# Substitutions in a nanobody against a bacterial pyrophosphokinase

The target is 2-amino-4-hydroxy-6-hydroxymethyldihydropteridine pyrophosphokinase from a Deltaproteobacteria bacterium.

Target sequence: MVHEVVIGLGSNIRPETHLELAVKELESRFSVSRRSSWSRTEPVGITDQPDFFNGAVLLKTNLEQNALKRMLREIEDQMGRDRSLPKSGPRVIDLDILIWNREVVDEDYYERDFLRKGVAEILPDFEAN

Starting nanobody, numbered sequentially rather than by an antibody scheme: QVQLVESGGGLVQAGDSLRLSCAASGRTDGISTMGWFRQAPGKERERVASIFVRGGLTDYADSVKGRFTISRDNAKRTLYLQMNTLKPEDTAVYYCAAHEFPLLDYWGQGTQVTVSS

All structures and binding effects here are model predictions, and experiments might show something different.

## 1. Serine in place of Thr33

The binder's Thr33, in CDR1, rests against the target's Arg29. What happens with serine in its place?

The variant scores far below the starting design, which remains the running best. The model cannot place it reliably on the target. Serine keeps the hydroxyl but lacks threonine's methyl group, so that small branch probably supports either the packing against Arg29 or the loop's shape.

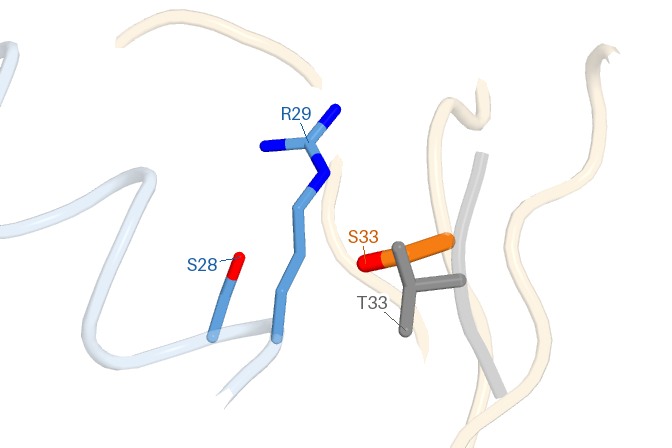
Serine (orange) in place of the binder's Thr33 (gray), with the target's Ser28 and Arg29 (blue). Throughout, dashed lines are the polar contacts of just the one model drawn; the description keeps to bonds found in a majority of the models.

## 2. Leucine in place of Phe52, glutamate in place of Leu103

The binder's Phe52, in CDR2, lies against the target's Arg29, Phe30, Leu63 and Met71. Its Leu103, in CDR3, meets the target's Leu21 and Lys24. How do leucine and glutamate fare there?

The predicted effect is strongly negative, and neither substitution is kept. No dependable binding arrangement emerges. Leucine may underfill the ring's space, and glutamate brings charge to a partly nonpolar contact, but their effects cannot be separated.

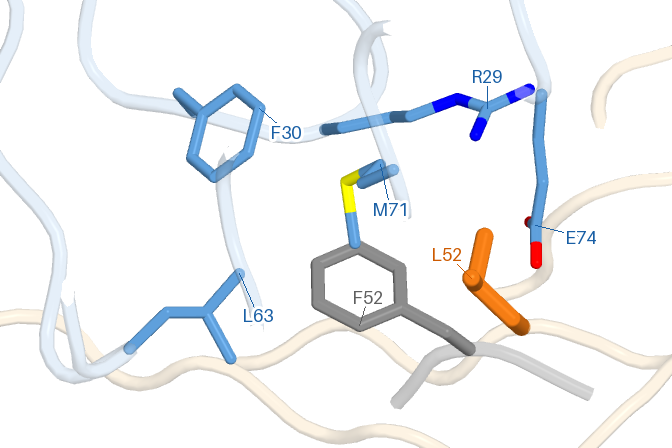
Leucine in place of Phe52, with the target's Arg29, Phe30, Leu63 and Met71.

## 3. Glutamate in place of Asp59

Asp59, in CDR2, touches the target's Phe30 and Thr61 and hydrogen bonds to Thr61 and the backbone of Asn62. What does a longer acid do?

It ranks lower, so aspartate stays. Glutamate makes the same contacts, although the binder's Asp62 loses touch with the target's Val2. Accommodating the extra methylene may nudge the neighboring framework away.

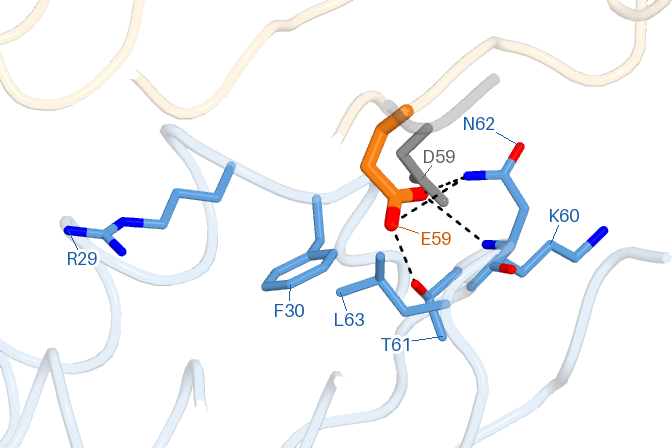
Glutamate in place of Asp59, with the target's Phe30, Thr61, Asn62 and their neighbors.

## 4. Aspartate in place of Thr58

Thr58, in CDR2, hydrogen bonds through its backbone to the target's Asn62. Does changing the side chain to aspartate matter?

The modelled interface improves, and this variant becomes the running best. Asp58 makes the same backbone bond, so its contacts do not explain the gain. An effect on charge or loop conformation is possible.

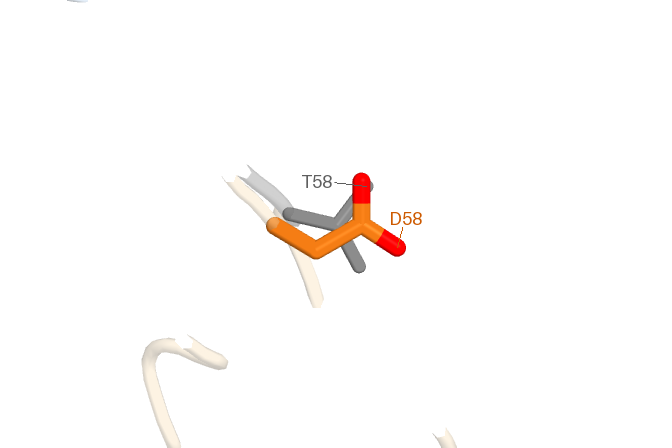
Aspartate in place of Thr58, with no target residue near enough to draw.

## 5. Serine in place of Asp105

Asp105, in CDR3, has no persistent contact with the target. What follows when it becomes serine?

The variant underperforms badly in silico and is dropped. Ser105 finds no lasting partner either, but contacts shift elsewhere. The binder's Arg47 trades hydrogen bonds to the backbone of the target's Glu27 and Ser28 for one to its Ser31, and the binder's Phe52 leaves the target's Leu63. Asp105 may therefore help set how the whole nanobody sits.

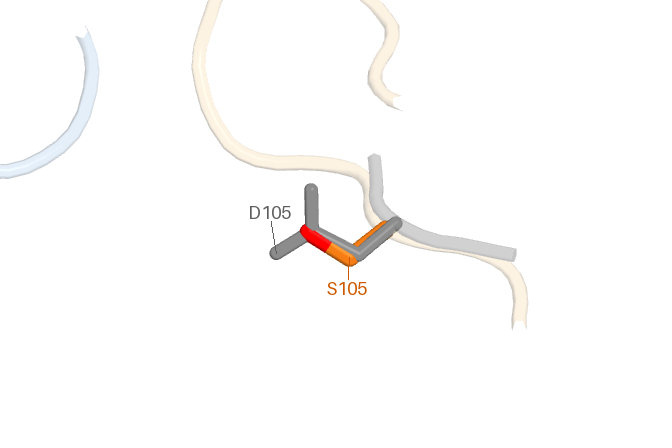
Serine in place of Asp105, with no target residue within drawing range.

## 6. Glycine in place of Ser50

Ser50, in CDR2, hydrogen bonds to the backbone of the target's Arg29. What comes of removing its side chain?

The modelled interface deteriorates sharply, so serine is retained. The variant has no trustworthy docked position. Glycine removes the hydroxyl, may leave a gap and makes the backbone more flexible, any of which could contribute.

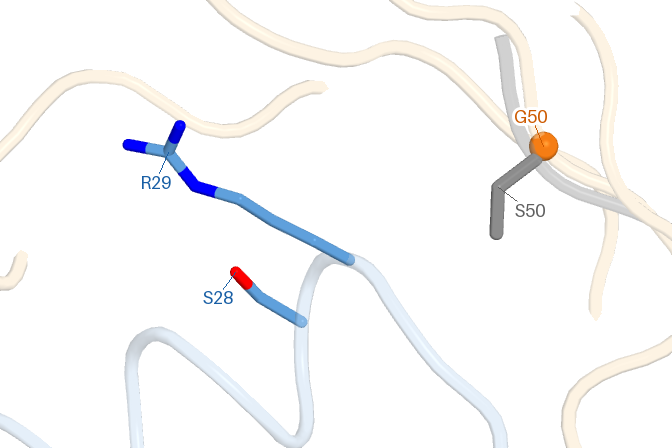
Glycine in place of Ser50, with the target's Ser28 and Arg29.

## 7. Tryptophan in place of Phe52, alanine in place of Asp58

In CDR2, Phe52 covers the target's Arg29, Phe30, Leu63 and Met71, while the backbone of Asp58 bonds to the target's Asn62. How does a larger ring at 52, combined with alanine at 58, compare?

The pair scores below the running best and is set aside. Both new residues keep their predecessors' partners. However, the binder's Arg47 again switches from the target's Glu27 and Ser28 to Ser31. In CDR3, Phe101 loses the target's Leu21, while His99 gains the target's Lys24. The bulkier ring may shift the binder, though losing the previously helpful Asp58 could also explain the result.

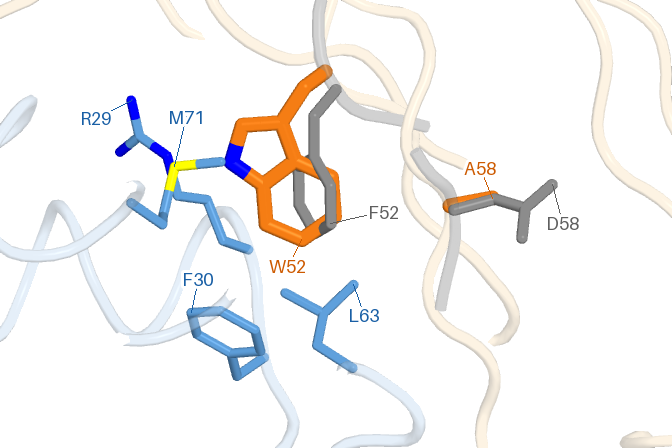
Tryptophan in place of Phe52 and alanine in place of Asp58, with the target's Arg29, Phe30, Leu63 and Met71.

## 8. Lysine in place of Ser50, histidine in place of Asp59

Ser50 bonds to the backbone of the target's Arg29. Asp59, also in CDR2, touches the target's Phe30 and Thr61 and hydrogen bonds to Thr61 and Asn62. What do lysine and histidine bring?

The variant ranks far lower, leaving the running best unchanged. Its placement is too uncertain to assign contacts. Lysine may crowd a site that suits serine, and histidine may disrupt aspartate's hydrogen bonds; either or both could be responsible.

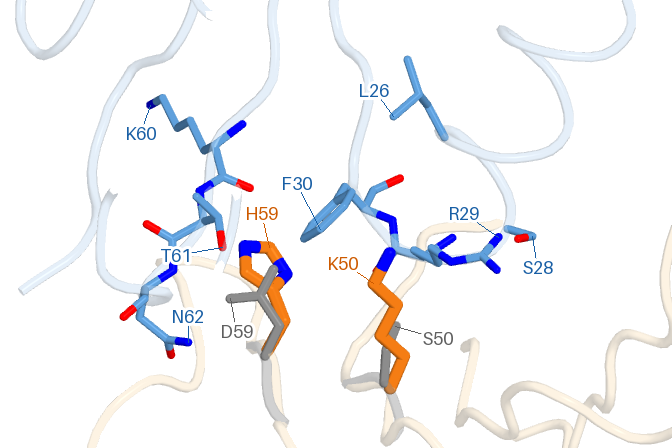
Lysine in place of Ser50 and histidine in place of Asp59, laid onto the earlier design's pose beside the target's Arg29, Phe30, Thr61 and Asn62.

## 9. Aspartate in place of Ser32

Ser32, in CDR1, only grazes the target's Arg29. What is the effect of aspartate here?

The predicted effect is positive, and Asp32 joins Asp58 in the running best. It forms a salt bridge with Arg29, and this charge pairing is the likely source of the gain.

Elsewhere, the binder's His99 gains a hydrogen bond to the target's Ser28. Its Leu103 now packs against the target's Lys24 and bonds through its own backbone to the target's Glu25. In exchange, the binder's Ser50 loses its bond to Arg29, its Asp59 leaves the target's Phe30, and His99 stops packing against Glu25.

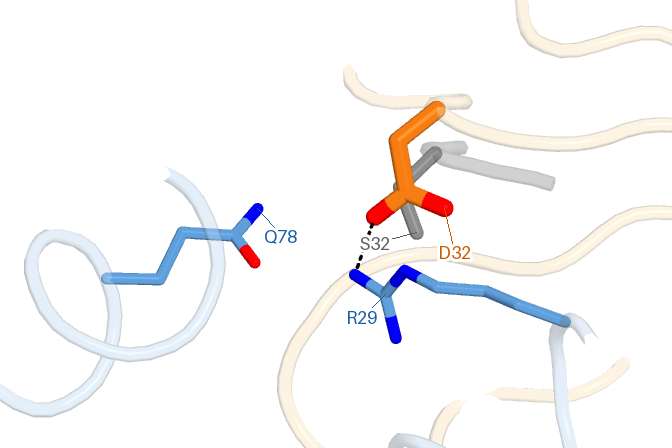
Aspartate in place of Ser32, with the target's Arg29 and Gln78.

## 10. Tyrosine in place of Asp32, serine in place of Phe101

The binder's Asp32 pairs with the target's Arg29, and Phe101, in CDR3, spans the target's Leu21, Glu25, Gln78 and Met79. What if one loop gains a ring while the other loses one?

The variant scores far below the running best and is discarded. No convincing complex is predicted. Tyrosine cannot form the salt bridge and serine cannot cover phenylalanine's patch, so both are plausible causes.

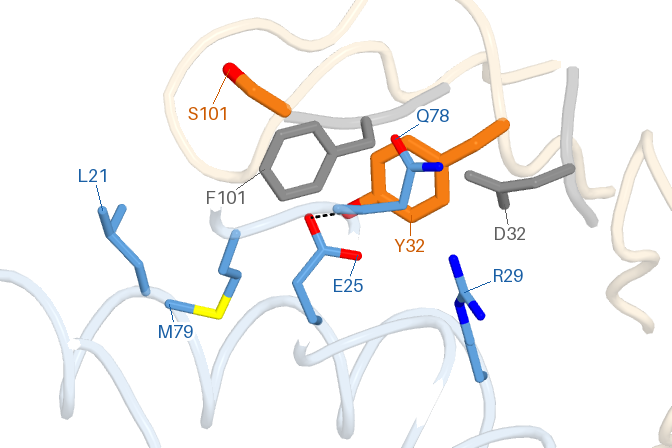
Tyrosine in place of Asp32 and serine in place of Phe101, with the target's Leu21, Glu25, Arg29, Gln78 and Met79.

## 11. Tyrosine in place of Arg54

Arg54, in CDR2, leans on the target's Glu74. How does tyrosine compare?

It underperforms in silico, so arginine stays. Tyr54 still touches Glu74, while the binder's Asp59 exchanges a hydrogen bond to the target's Asn62 for simple packing. A positive side chain probably complements the acidic Glu74 better than a neutral ring does.

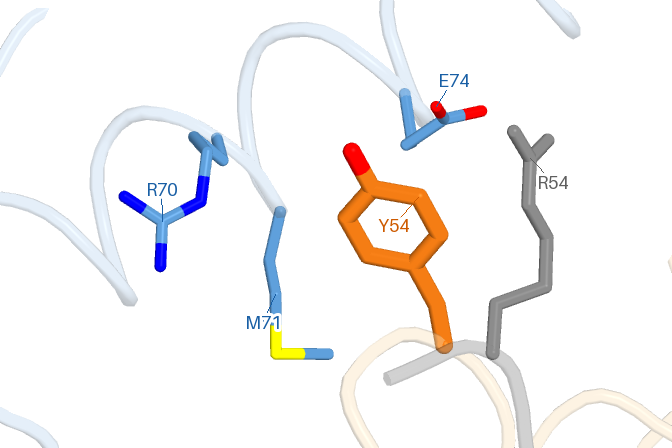
Tyrosine in place of Arg54, with the target's Arg70, Met71 and Glu74.

## 12. Arginine in place of Ser50

In the running best, Ser50 of CDR2 makes only glancing contact with the target's Arg29. What does arginine's longer reach do?

The modelled interface deteriorates severely, and the substitution is rejected. The model settles on no clear position for the binder. Arginine probably lacks room and brings positive charge close to Arg29. Together with the glycine and lysine variants, this suggests that the site needs a side chain, but a small one.

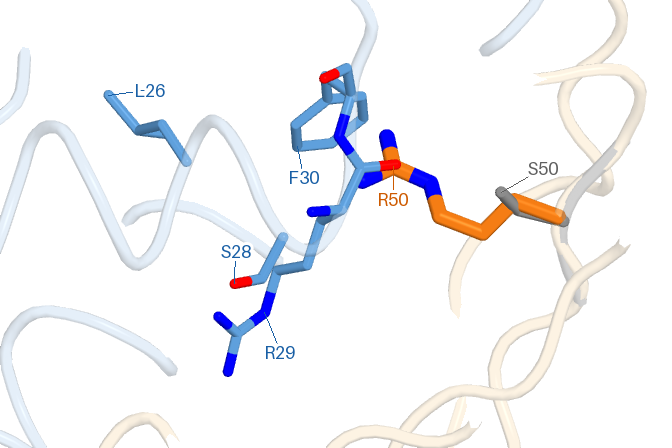
Arginine in place of Ser50, laid onto the earlier design's pose beside the target's Leu26, Ser28, Arg29 and Phe30.

## 13. Methionine in place of Phe52, asparagine in place of His99

The binder's Phe52 sits on the target's Arg29, Phe30, Leu63 and Met71. His99, in CDR3, hydrogen bonds to the target's Glu25 and Ser28 and rests against the latter. What results from replacing both rings?

The predicted effect is heavily negative, and both rings are kept. The complex is too doubtful to read new contacts from. Flexible methionine lacks a flat packing face, and asparagine may not reach both of histidine's partners, but neither substitution is tested alone.

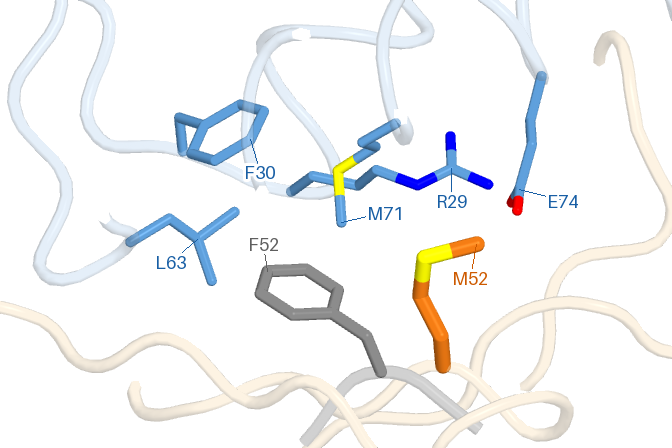
Methionine in place of Phe52, with the target's Arg29, Phe30, Leu63 and Met71.

## 14. Tyrosine in place of Asp32, glycine in place of Pro102

The binder's Asp32 forms a salt bridge with the target's Arg29, while Pro102, in CDR3, just brushes the target's Leu21 and Glu25. How does this pair of substitutions fare?

It ranks far lower and is not carried forward. Again, no reliable arrangement is found. Both variants containing Tyr32 fare poorly, which fits a role for the salt bridge, but each carries a second substitution. Here glycine may also loosen a loop that proline stiffens.

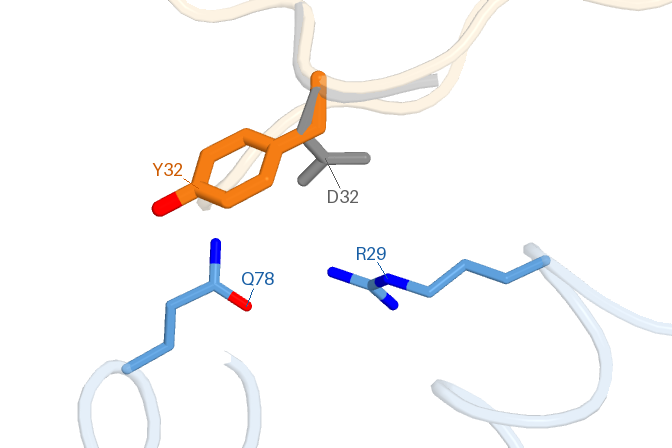
Tyrosine in place of Asp32, laid onto the earlier design's pose beside the target's Arg29 and Gln78.

## 15. Aspartate in place of Gly55, threonine in place of Asp58

In CDR2, Gly55 has no consistent target partner, and the backbone of Asp58 bonds to the target's Asn62. What happens when position 55 becomes acidic and 58 returns to threonine?

The variant outperforms the running best in silico and replaces it. Asp55 lightly touches the target's Met71, and Thr58 only skims its Asn62 and Leu63. These faint contacts do not explain the gain. Since threonine earlier ranks below aspartate at 58, Asp55 may be contributing, but no variant isolates it.

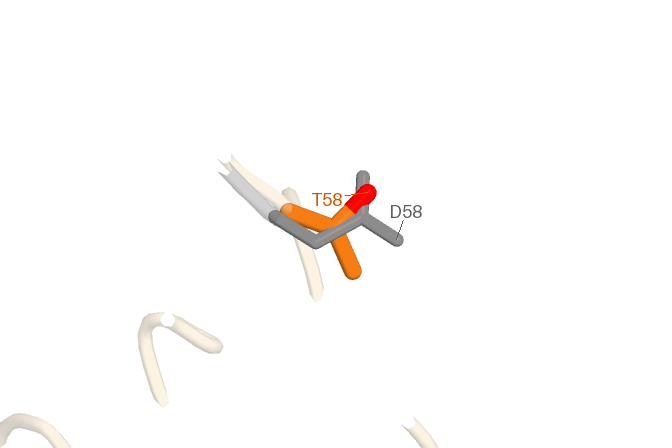
Threonine in place of Asp58, with no target residue close enough to show.

## What this target wants from a binder

The best design overall is variant 15: QVQLVESGGGLVQAGDSLRLSCAASGRTDGIDTMGWFRQAPGKERERVASIFVRDGLTDYADSVKGRFTISRDNAKRTLYLQMNTLKPEDTAVYYCAAHEFPLLDYWGQGTQVTVSS

It carries aspartate in place of both Ser32 and Gly55, with position 58 back to threonine. It scores far above the starting design, and its interface is predicted with confidence.

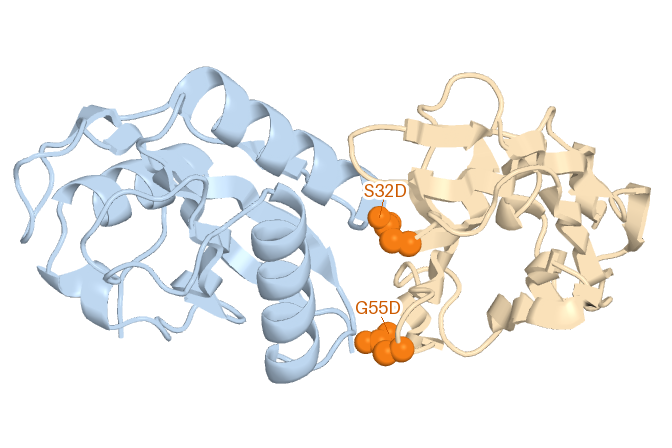
The final complex, with the target pale blue, the binder pale orange and the side chains that differ from the start as orange spheres.

The predictions favor a binder that surrounds the target's Arg29, with aspartate at 32 for a salt bridge, threonine at 33 for packing and a small serine at 50. Phenylalanine at 52 also covers the target's nonpolar Phe30, Leu63 and Met71, while the framework's Arg47 bonds to the backbone of the target's Glu27 and Ser28.

Around this center, the favored design sets hydrophobic Phe101 and Leu103 against the target's Leu21, and His99 hydrogen bonds to the target's Glu25 and Ser28. Support for these three binder residues and Phe52 comes only from contacts and paired substitutions. Single substitutions support the short Asp59 beside the target's Thr61 and Asn62, as well as the binder's Arg54 and Asp105. In the final model, Arg54 forms a salt bridge with the target's Glu74, and Asp105 hydrogen bonds to the target's Ser28.

The predictions disfavor glycine or long basic residues at 50, trimming Thr33, lengthening Asp59 and exchanging Arg54 for a neutral ring. They also argue against treating a residue as dispensable merely because, like Asp105 earlier on, it shows no lasting contact.